# Side-chain changes in a minibinder against a metal-sulfur cluster assembly factor

The target is a bacterial metal-sulfur cluster assembly factor.

Target sequence: MTGIKAAARLIPHPGRRPAEPKEAPVTEPAALDAEAVRTALRGVLDPELGLDIVSLGLVETIESAPGNLSVGLIMTALACPLHGHLAREAEAALRRAAPGGTAVSVRVLDAPAWTPVRMAPEARRRLGW

Starting binder sequence: GPSFFRRLFRALARAAKKGPKAFERAKRIAERRIKKTPPEDRARLLRILDIVEQMFEWKEAQQ

Structure prediction before any mutation:
């Protein structure tokens, strides 16, 4: 498969090749790299602590491929309605950042347990630690 | 509001810097305040206490 940008071009796929009103090549949207994923997720704030979920160390897995982005979050110790809220906010932020057509999934993971070492040092200091 | 949760977190952090006795005293005060809080807000305050207890344990382990 060629790494051609969507809407144009080359050989053996569902669809095919051009001159007439060209059939766009069937390509997956480009993958968002991990830095771009983290940048988008920094827009998601914990409403009680006022810190973003990346700085809080809630982002455990990022699996990014053409057409598919999956993020696993871990949460601090107590289950509460906040978990669903943060997952939905993260999904929305990633959908805004990802190329159109990307399948986005955010899941709350049961493991590993969150621990304070996961927080960015600056975030700990802003909370007074 | 959100500033209340952050202020509680910071007050407990200040007490933790003074040592275990000050931290336990501050935690007991917070627990009494939580009992007087409407039930719909208690889960959020208990979450804050849990995080703060984990931070305190982590900080003590760094000795």
């Amino acid at each position: 498969m060629t790494g051609i940008k969507a809407a144009a071009r080359l050989i053996p796929h569902p669809g095919r090749r051009p001159a007439e009103p060209k059939e766009a090549p069937v390509t997956e949207p480009a993958a968002l790299d991990a830095e771009a994923v983290r940048t988008a997720l920094r827009g998601v704030l914990d409403p009680e602590l006022g810190l973003d979920i990346v700085s809080l160390g809630l982002v455990e897995t990022i699996e990014s491929a053409p057409g598919n982005l999956s993020v696993g979050l871990i949460m601090t110790a107590l289950a509460c309605p906040l978990h669903g809220h943060l997952a939905r906010e993260a999904e929305a932020a990633l959908r805004r950042a990802a190329p159109g057509g990307t399948a986005v999934s955010v899941r709350v993971l049961d493991a590993p347990a969150w621990t304070p070492v996961r927080m960015a040092p600056e975030a700990r200091r802003r909370l007074g630690w | 509001g959100p500033s209340f949760f952050r202020r509680l977190f910071r007050a407990l952090a200040r007490a933790a810097k003074k040592g275990p006795k000050a931290f336990e005293r501050a935690k007991r005060i917070a627990e009494r305040r939580i009992k007087k809080t409407p039930p719909e807000d208690r889960a959020r305050l208990l979450r804050i206490l849990d995080i703060v207890e984990q931070m305190f344990e982590w900080k003590e382990a760094q000795q």

All structures and binding effects described here are computed predictions, not measurements.

## Variant 1

Problem. Which way does predicted affinity move with valine in place of the binder's Ile48?

Solution. It stays about level. In helix 3, the shorter side chain touches target Glu48 instead of Leu49, and binder Val52 loses contact with target Trp129. The extra carbon appears dispensable. The starting design remains the template, meaning the best design so far, on which each variant is built.

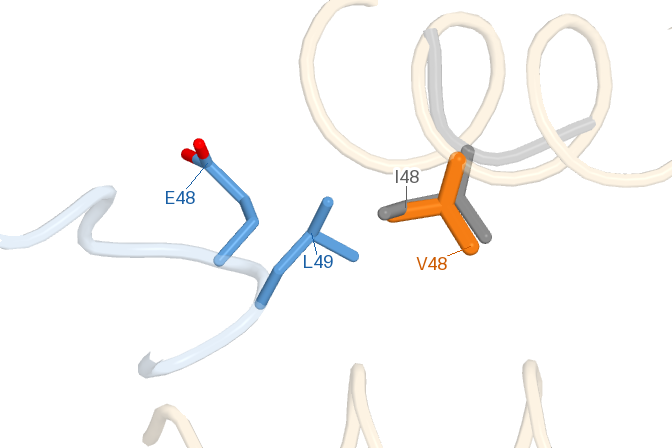
Valine (orange) in place of Ile48 (gray), with target Glu48 and Leu49 (blue). Dashes in these pictures mark polar contacts in a single prediction; the text counts only contacts that most of the models share.

## Variant 2

Problem. Does the binder lose predicted affinity with tyrosine in place of its Phe5?

Solution. No, it is roughly preserved. Either ring on helix 1 rests against target Glu48, so the hydroxyl seems to add little. The template keeps phenylalanine.

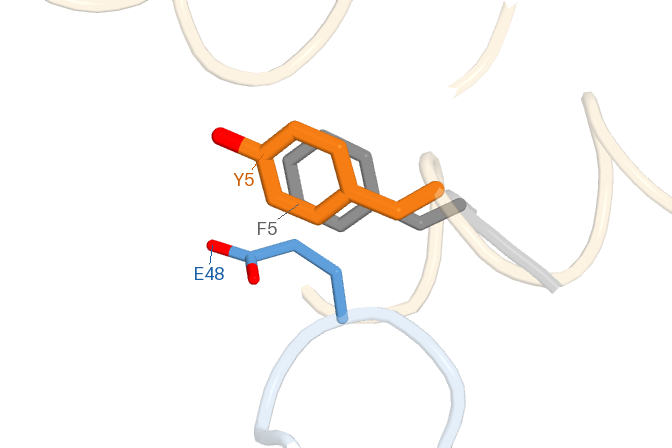
Tyrosine in place of Phe5, beside target Glu48.

## Variant 3

Problem. With asparagine in place of its Arg47, is the binder expected to hold the target more firmly?

Solution. No, far less firmly in the prediction. From helix 3, arginine forms salt bridges with target Asp46 and Glu48, hydrogen-bonds to Thr76 and touches Leu82. The variant has no reliable bound structure, probably because asparagine lacks both the reach and the charge. Arginine stays.

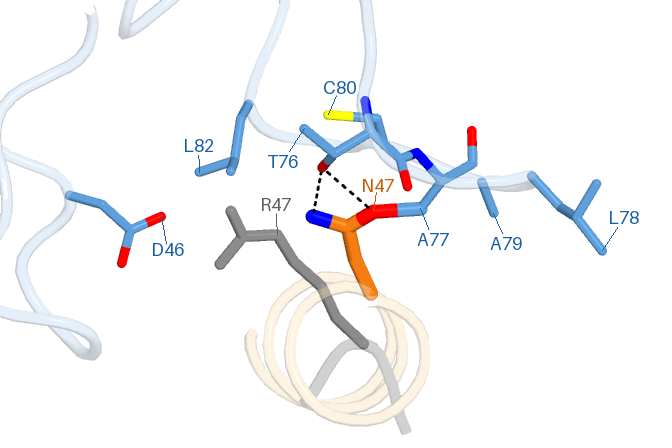
Asparagine in place of Arg47, with target Asp46, Thr76 and Leu82.

## Variant 4

Problem. Where does computed affinity go with histidine in place of the binder's Trp58?

Solution. Sharply downward. This helix 3 tryptophan lies against target Pro116 and Arg124, and the variant cannot be placed with confidence. In this template, the larger ring may supply packing that histidine cannot. The change is dropped.

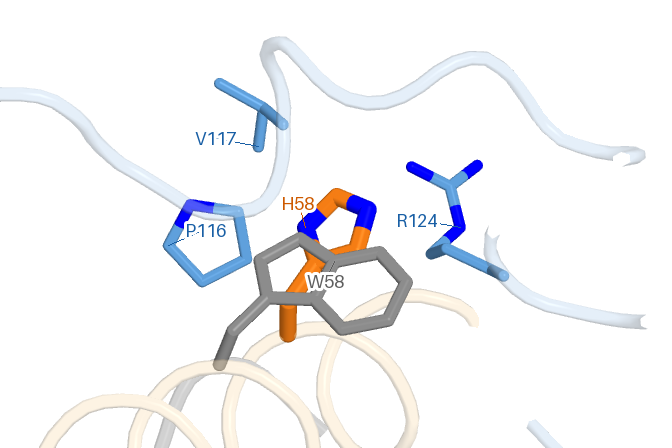
Histidine in place of Trp58, with target Pro116, Val117 and Arg124.

## Variant 5

Problem. Does glutamate in place of the binder's Phe5 cost predicted affinity?

Solution. Yes, a great deal. No dependable binding arrangement emerges. An acid replaces the ring beside target Glu48, so charge repulsion and lost packing are plausible causes. The template stands.

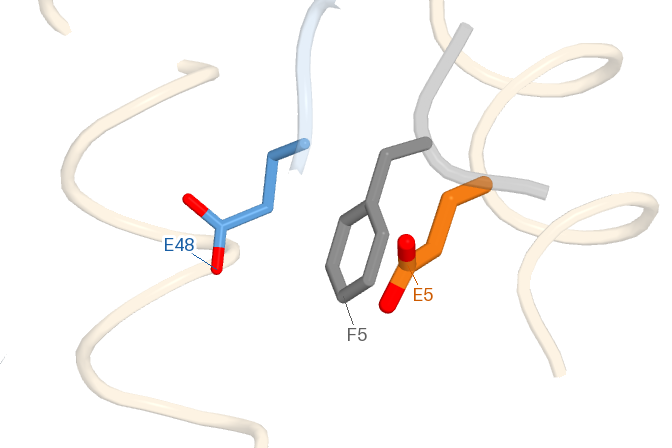
Glutamate in place of Phe5, overlaid on the template's pose beside target Glu48.

## Variant 6

Problem. Given valine in place of its Ala13, is the binder predicted to hold on more firmly?

Solution. Yes, more firmly. On helix 1, alanine touches target Gly128 and Trp129, whereas valine touches only Trp129, perhaps offering its ring more nonpolar surface.

Other shifts may matter too. Binder Arg6 gains hydrogen bonds to the target backbone at Pro47 and Glu48, and packs against the latter. Binder Phe9 and Val52 leave target Trp129, and binder Ile48 leaves target Leu49. Val13 enters the template.

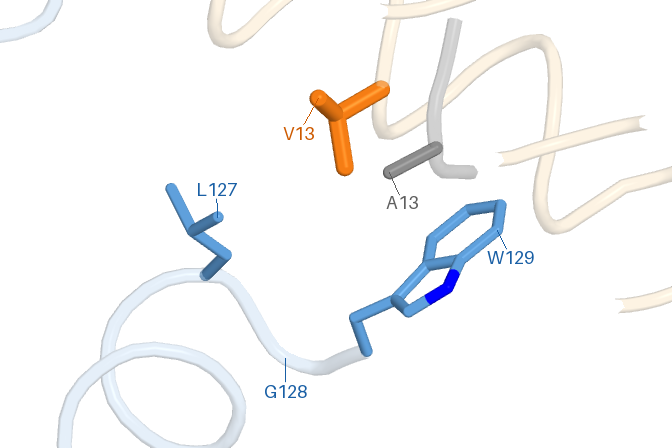
Valine in place of Ala13, with target Leu127, Gly128 and Trp129.

## Variant 7

Problem. Which way does the binder's predicted affinity move with tyrosine in place of Phe5 and glutamate in place of Lys17?

Solution. Steeply downward. Tyrosine still meets target Glu48, though binder Arg6 stops packing there. Lys17, in helix 1, hydrogen-bonds to the backbone of target Gly128 and lies against Gly128 and Trp129; glutamate only grazes Gly128. Variant 2 makes the lost lysine the likelier cause, but this pair does not isolate it. Neither change is kept.

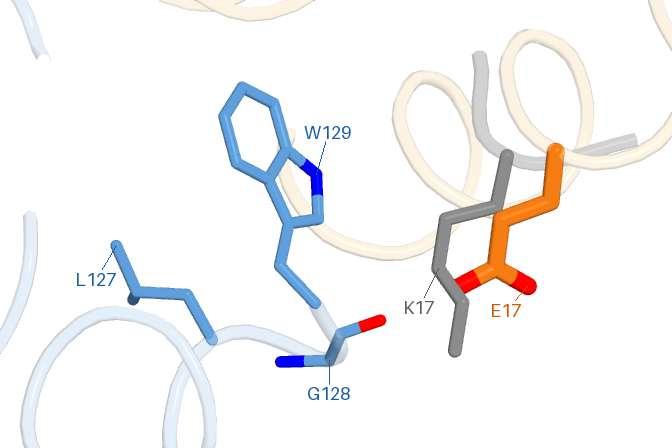
Glutamate in place of Lys17, with target Leu127, Gly128 and Trp129.

## Variant 8

Problem. Does the binder lose modelled affinity with glutamine in place of its Arg6?

Solution. No, it is predicted to gain. Either residue on helix 1 hydrogen-bonds to the target backbone at Pro47 and Glu48 and touches Glu48 and Gly50. Meanwhile binder Gln54 leaves target Trp114, and binder Trp58 leaves target Pro116 and Arg124. These contacts do not explain the gain. Gln6 joins the template.

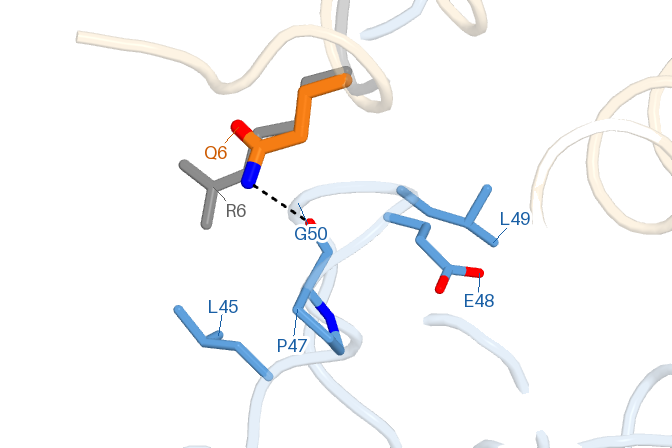
Glutamine in place of Arg6, with target Pro47, Glu48 and Gly50.

## Variant 9

Problem. With threonine in place of its Ile51, is the binder expected to grip more firmly?

Solution. No, about as firmly as before. This helix 3 isoleucine sits against target Leu49, Thr76 and Trp114. Threonine gives up Leu49 but hydrogen-bonds to Thr76, whose backbone also gains a bond from binder Gln54. Packing is both gained and lost elsewhere, and the new bonds may offset the losses. The template retains isoleucine.

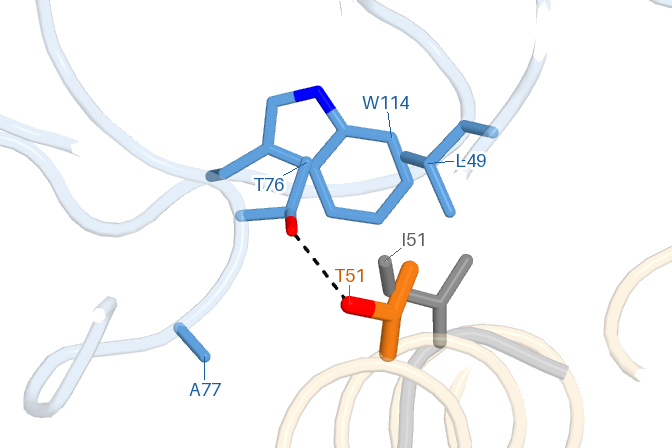
Threonine in place of Ile51, with target Leu49, Thr76 and Trp114.

## Variant 10

Problem. In which direction does predicted affinity move with leucine in place of the binder's Ile51?

Solution. Far downward. Leucine touches the same target residues, Leu49, Thr76 and Trp114. Binder Ile48 loses target Glu48, while binder Trp58 regains target Pro116. The contacts offer no clear explanation, though branching next to the backbone, shared by isoleucine and threonine, may matter. Isoleucine stays.

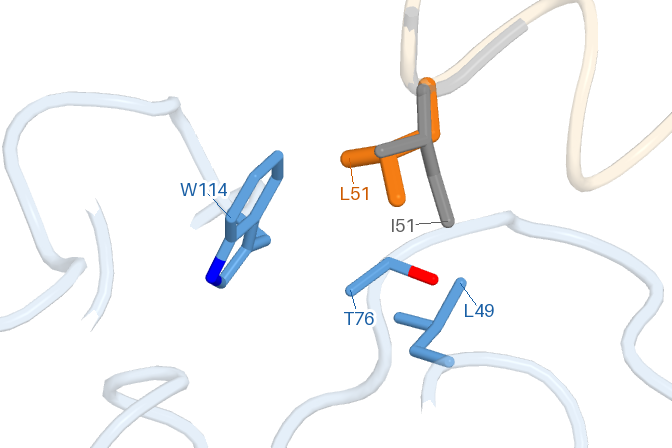
Leucine in place of Ile51, with target Leu49, Thr76 and Trp114.

## Variant 11

Problem. Does the binder lose predicted affinity with valine in place of Ile48 and histidine in place of Trp58?

Solution. No, predicted affinity rises. Valine keeps the contact with target Glu48, histidine keeps that with target Val117, and binder Gln6 now reaches target Leu49.

Unlike in variant 4, the tryptophan being replaced no longer touches target Pro116 or Arg124, which may be why histidine is tolerated. Neither change can be credited alone, and both enter the template.

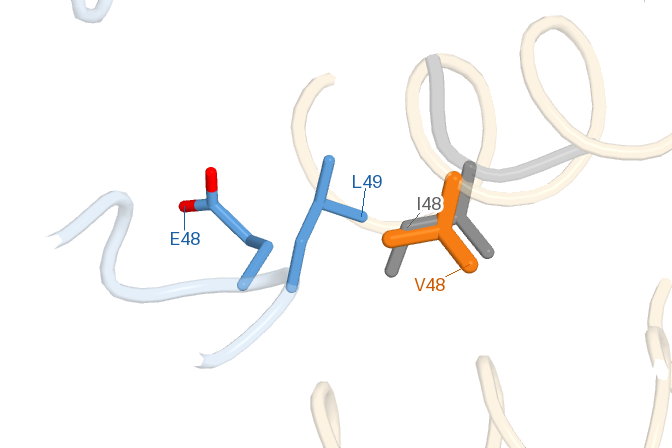
Valine in place of Ile48, with target Glu48 and Leu49.

## Variant 12

Problem. Is this template predicted to hold the target more firmly with threonine in place of its Ile51?

Solution. No, much less firmly. Isoleucine's packing gives way to glancing contacts with target Thr76, Ala77, Leu78 and Trp114. Binder Arg47 also loses its salt bridge to target Asp46 and its hydrogen bond to Thr76. The threonine hydrogen bond of variant 9 is absent, suggesting that such compensation depends on the surrounding sequence. The change is discarded.

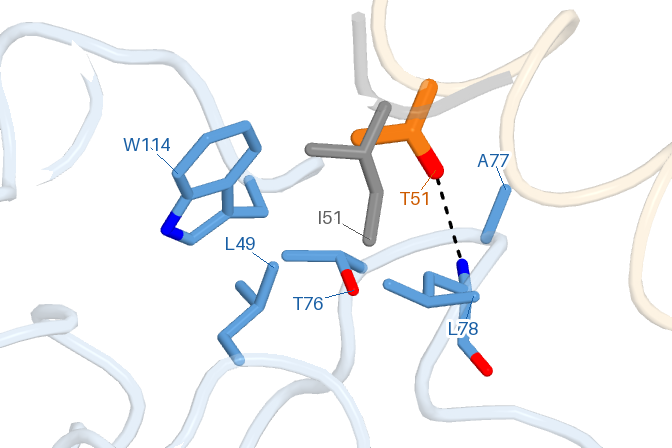
Threonine in place of Ile51, with target Leu49, Thr76, Leu78 and Trp114.

## Variant 13

Problem. Where does the binder's computed affinity go with asparagine in place of Arg47 and threonine in place of Ile51?

Solution. Sharply downward. The model finds no trustworthy complex. Each change has already done harm alone, and together they probably weaken neighbouring holds around target Thr76. The template is unchanged.

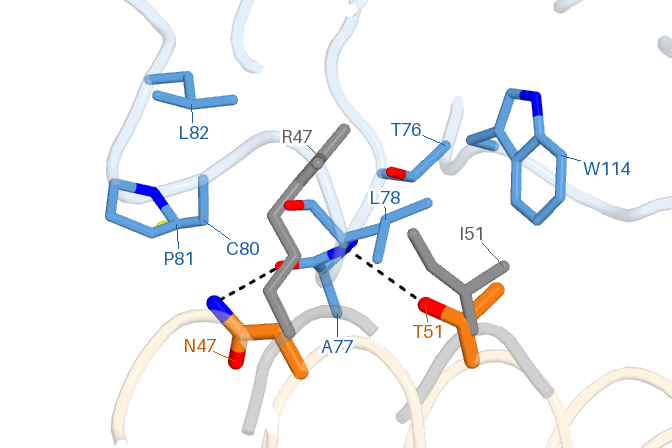
Asparagine in place of Arg47 and threonine in place of Ile51, with target Thr76, Leu82 and Trp114.

## Variant 14

Problem. Does the binder give up predicted affinity with asparagine in place of Arg47 and isoleucine in place of Gln54?

Solution. Yes, by a wide margin. Asparagine touches target Cys80 and Pro81 but makes none of arginine's polar bonds. Further along helix 3, isoleucine keeps target Trp114 and trades Pro116 for Ala77. The missing salt bridges could account for the loss, leaving isoleucine's own effect unknown. Both changes are dropped.

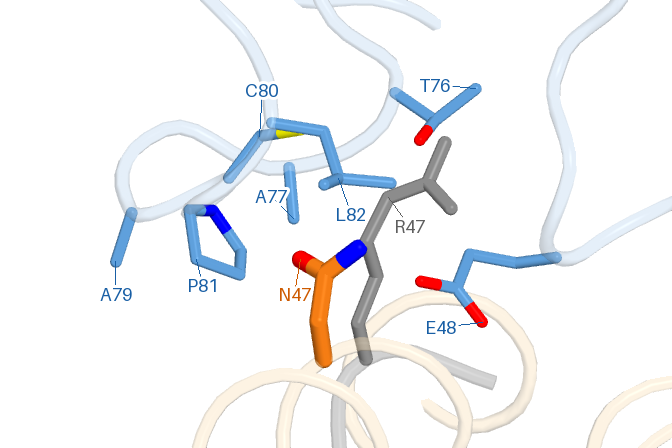
Asparagine in place of Arg47, with target Glu48, Thr76, Cys80 and Pro81.

## Variant 15

Problem. Given glutamine in place of its Arg44, is the binder expected to hold on more firmly?

Solution. No, the predicted hold is far weaker. This helix 3 arginine lies against target Glu48 and forms a salt bridge with it. With neutral glutamine the binder's placement becomes uncertain, suggesting that the charge matters. Arg44 remains.

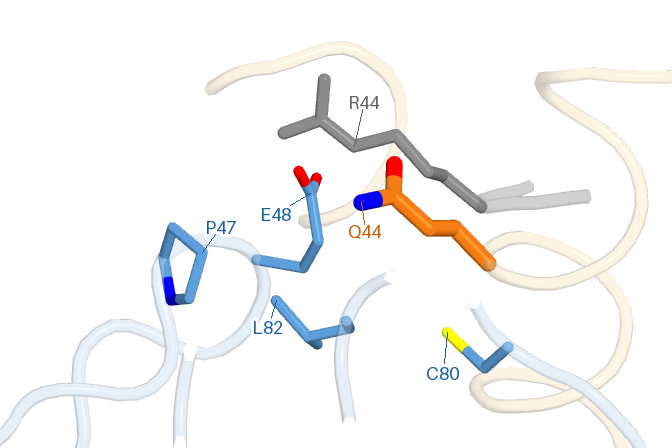
Glutamine in place of Arg44, with target Pro47, Glu48 and Leu82.

## Variant 16

Problem. Which way does the binder's modelled affinity move with leucine in place of Met55 and phenylalanine in place of Lys59?

Solution. Downward. Late in helix 3, leucine keeps target Pro116 and Trp129 but misses Met119. Phenylalanine retains lysine's contact with target Trp129 and adds Pro116 and Arg124. Binder Glu60 gains a hydrogen bond to target Trp129, while binder Gln6 loses target Leu49. Methionine's reach may outweigh the additions, but the two changes are not separated. Neither is adopted.

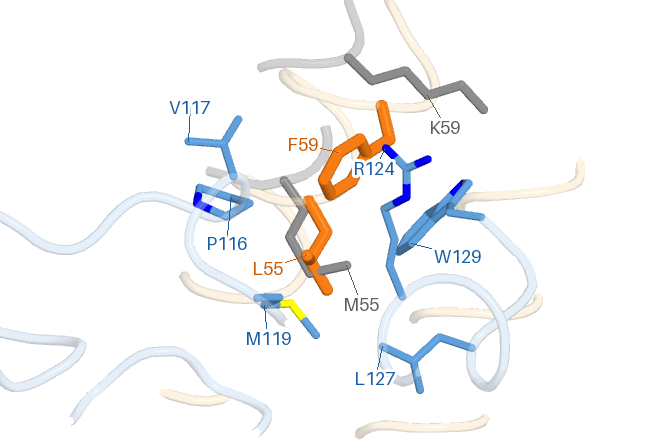
Leucine in place of Met55 and phenylalanine in place of Lys59, with target Pro116, Met119, Arg124 and Trp129.

## Variant 17

Problem. Does the binder lose predicted affinity with arginine in place of Phe5 and glutamate in place of His58?

Solution. Yes, predicted affinity falls. Arginine still touches target Glu48 and adds a salt bridge. Glutamate swaps packing against target Val117 for a hydrogen bond to its backbone and a salt bridge with target Arg124.

However, binder Gln6 loses its backbone bond to target Glu48 and its contacts with Leu49 and Gly50. The new charge pairs may not repay that loss and the cost of shedding water. The template stands.

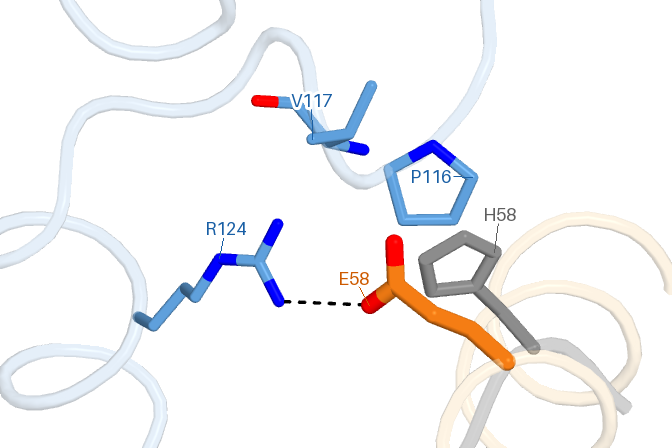
Glutamate in place of His58, with target Pro116, Val117 and Arg124.

## Variant 18

Problem. With only glutamate in place of its Lys17, is the binder predicted to grip more firmly?

Solution. No, far less firmly. No convincing complex forms in the model. Lysine can donate a hydrogen bond to the backbone of target Gly128 while resting against Trp129, and glutamate's inability to donate is a likely cause. This supports the suspicion from variant 7. Lysine stays.

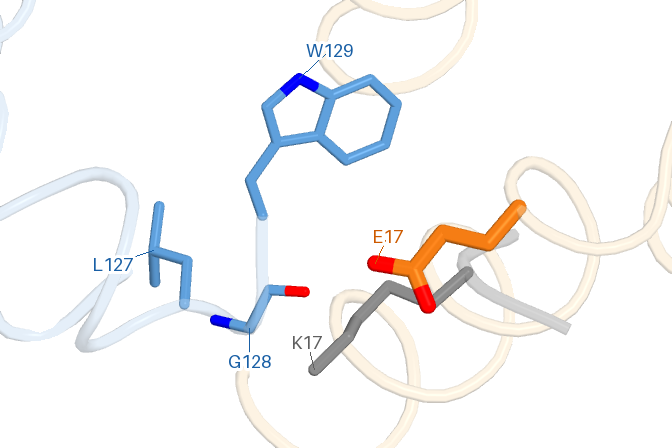
Glutamate in place of Lys17, near target Leu127, Gly128 and Trp129.

## Variant 19

Problem. Where does predicted affinity move with asparagine in place of the current template's Arg47?

Solution. Far downward. As in variant 3, the binder cannot be reliably positioned. The adopted changes apparently do not substitute for arginine's bonds to target Asp46, Glu48 and Thr76. Arginine is retained.

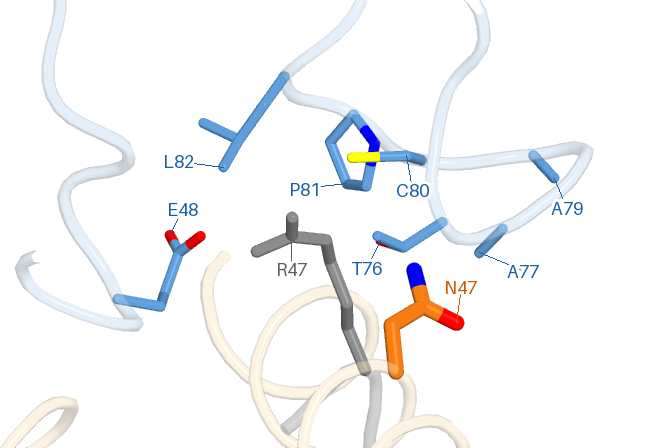
Asparagine in place of Arg47, overlaid on the template's pose near target Glu48, Thr76 and Leu82.

## What the target wants from a binder

The best design is variant 11, predicted to bind far better than the start. It carries glutamine in place of Arg6, valine in place of Ala13, valine in place of Ile48 and histidine in place of Trp58.

Final binder sequence: GPSFFQRLFRALVRAAKKGPKAFERAKRIAERRIKKTPPEDRARLLRVLDIVEQMFEHKEAQQ

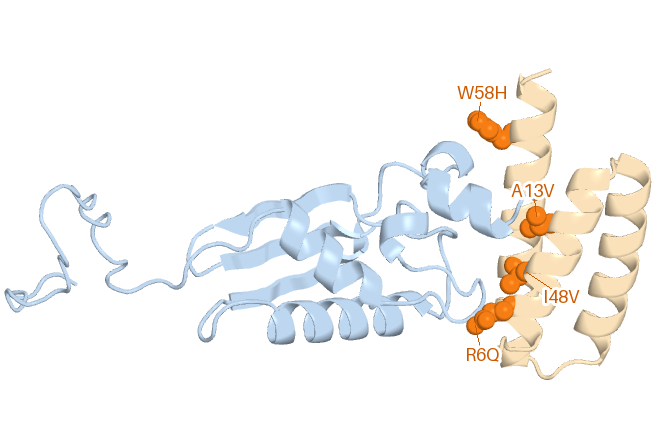
The final complex, with the target pale blue, the binder pale orange and side chains that differ from the start as orange spheres.

The predictions favor arginines at binder positions 44 and 47, facing the target's acidic loop at Asp46 and Glu48. Beside that loop, they favor an aromatic ring at binder position 5 and glutamine at 6, bonded to the target backbone. At the target's Gly128 and Trp129, they favor a compact hydrophobic valine at binder position 13 and a hydrogen-bonding lysine at 17.

Along helix 3, isoleucine at 51 is the most dependable partner for target Leu49, Thr76 and Trp114. Binder Met55 with Lys59, and Val48 with His58, are favored as pairs.

The predictions argue against trading either arginine for a neutral amide, placing glutamate at binder position 5 or 17, or using leucine at 51. Threonine at 51 and histidine at 58 depend on the template, and extra salt bridges or packing do not by themselves ensure higher predicted affinity.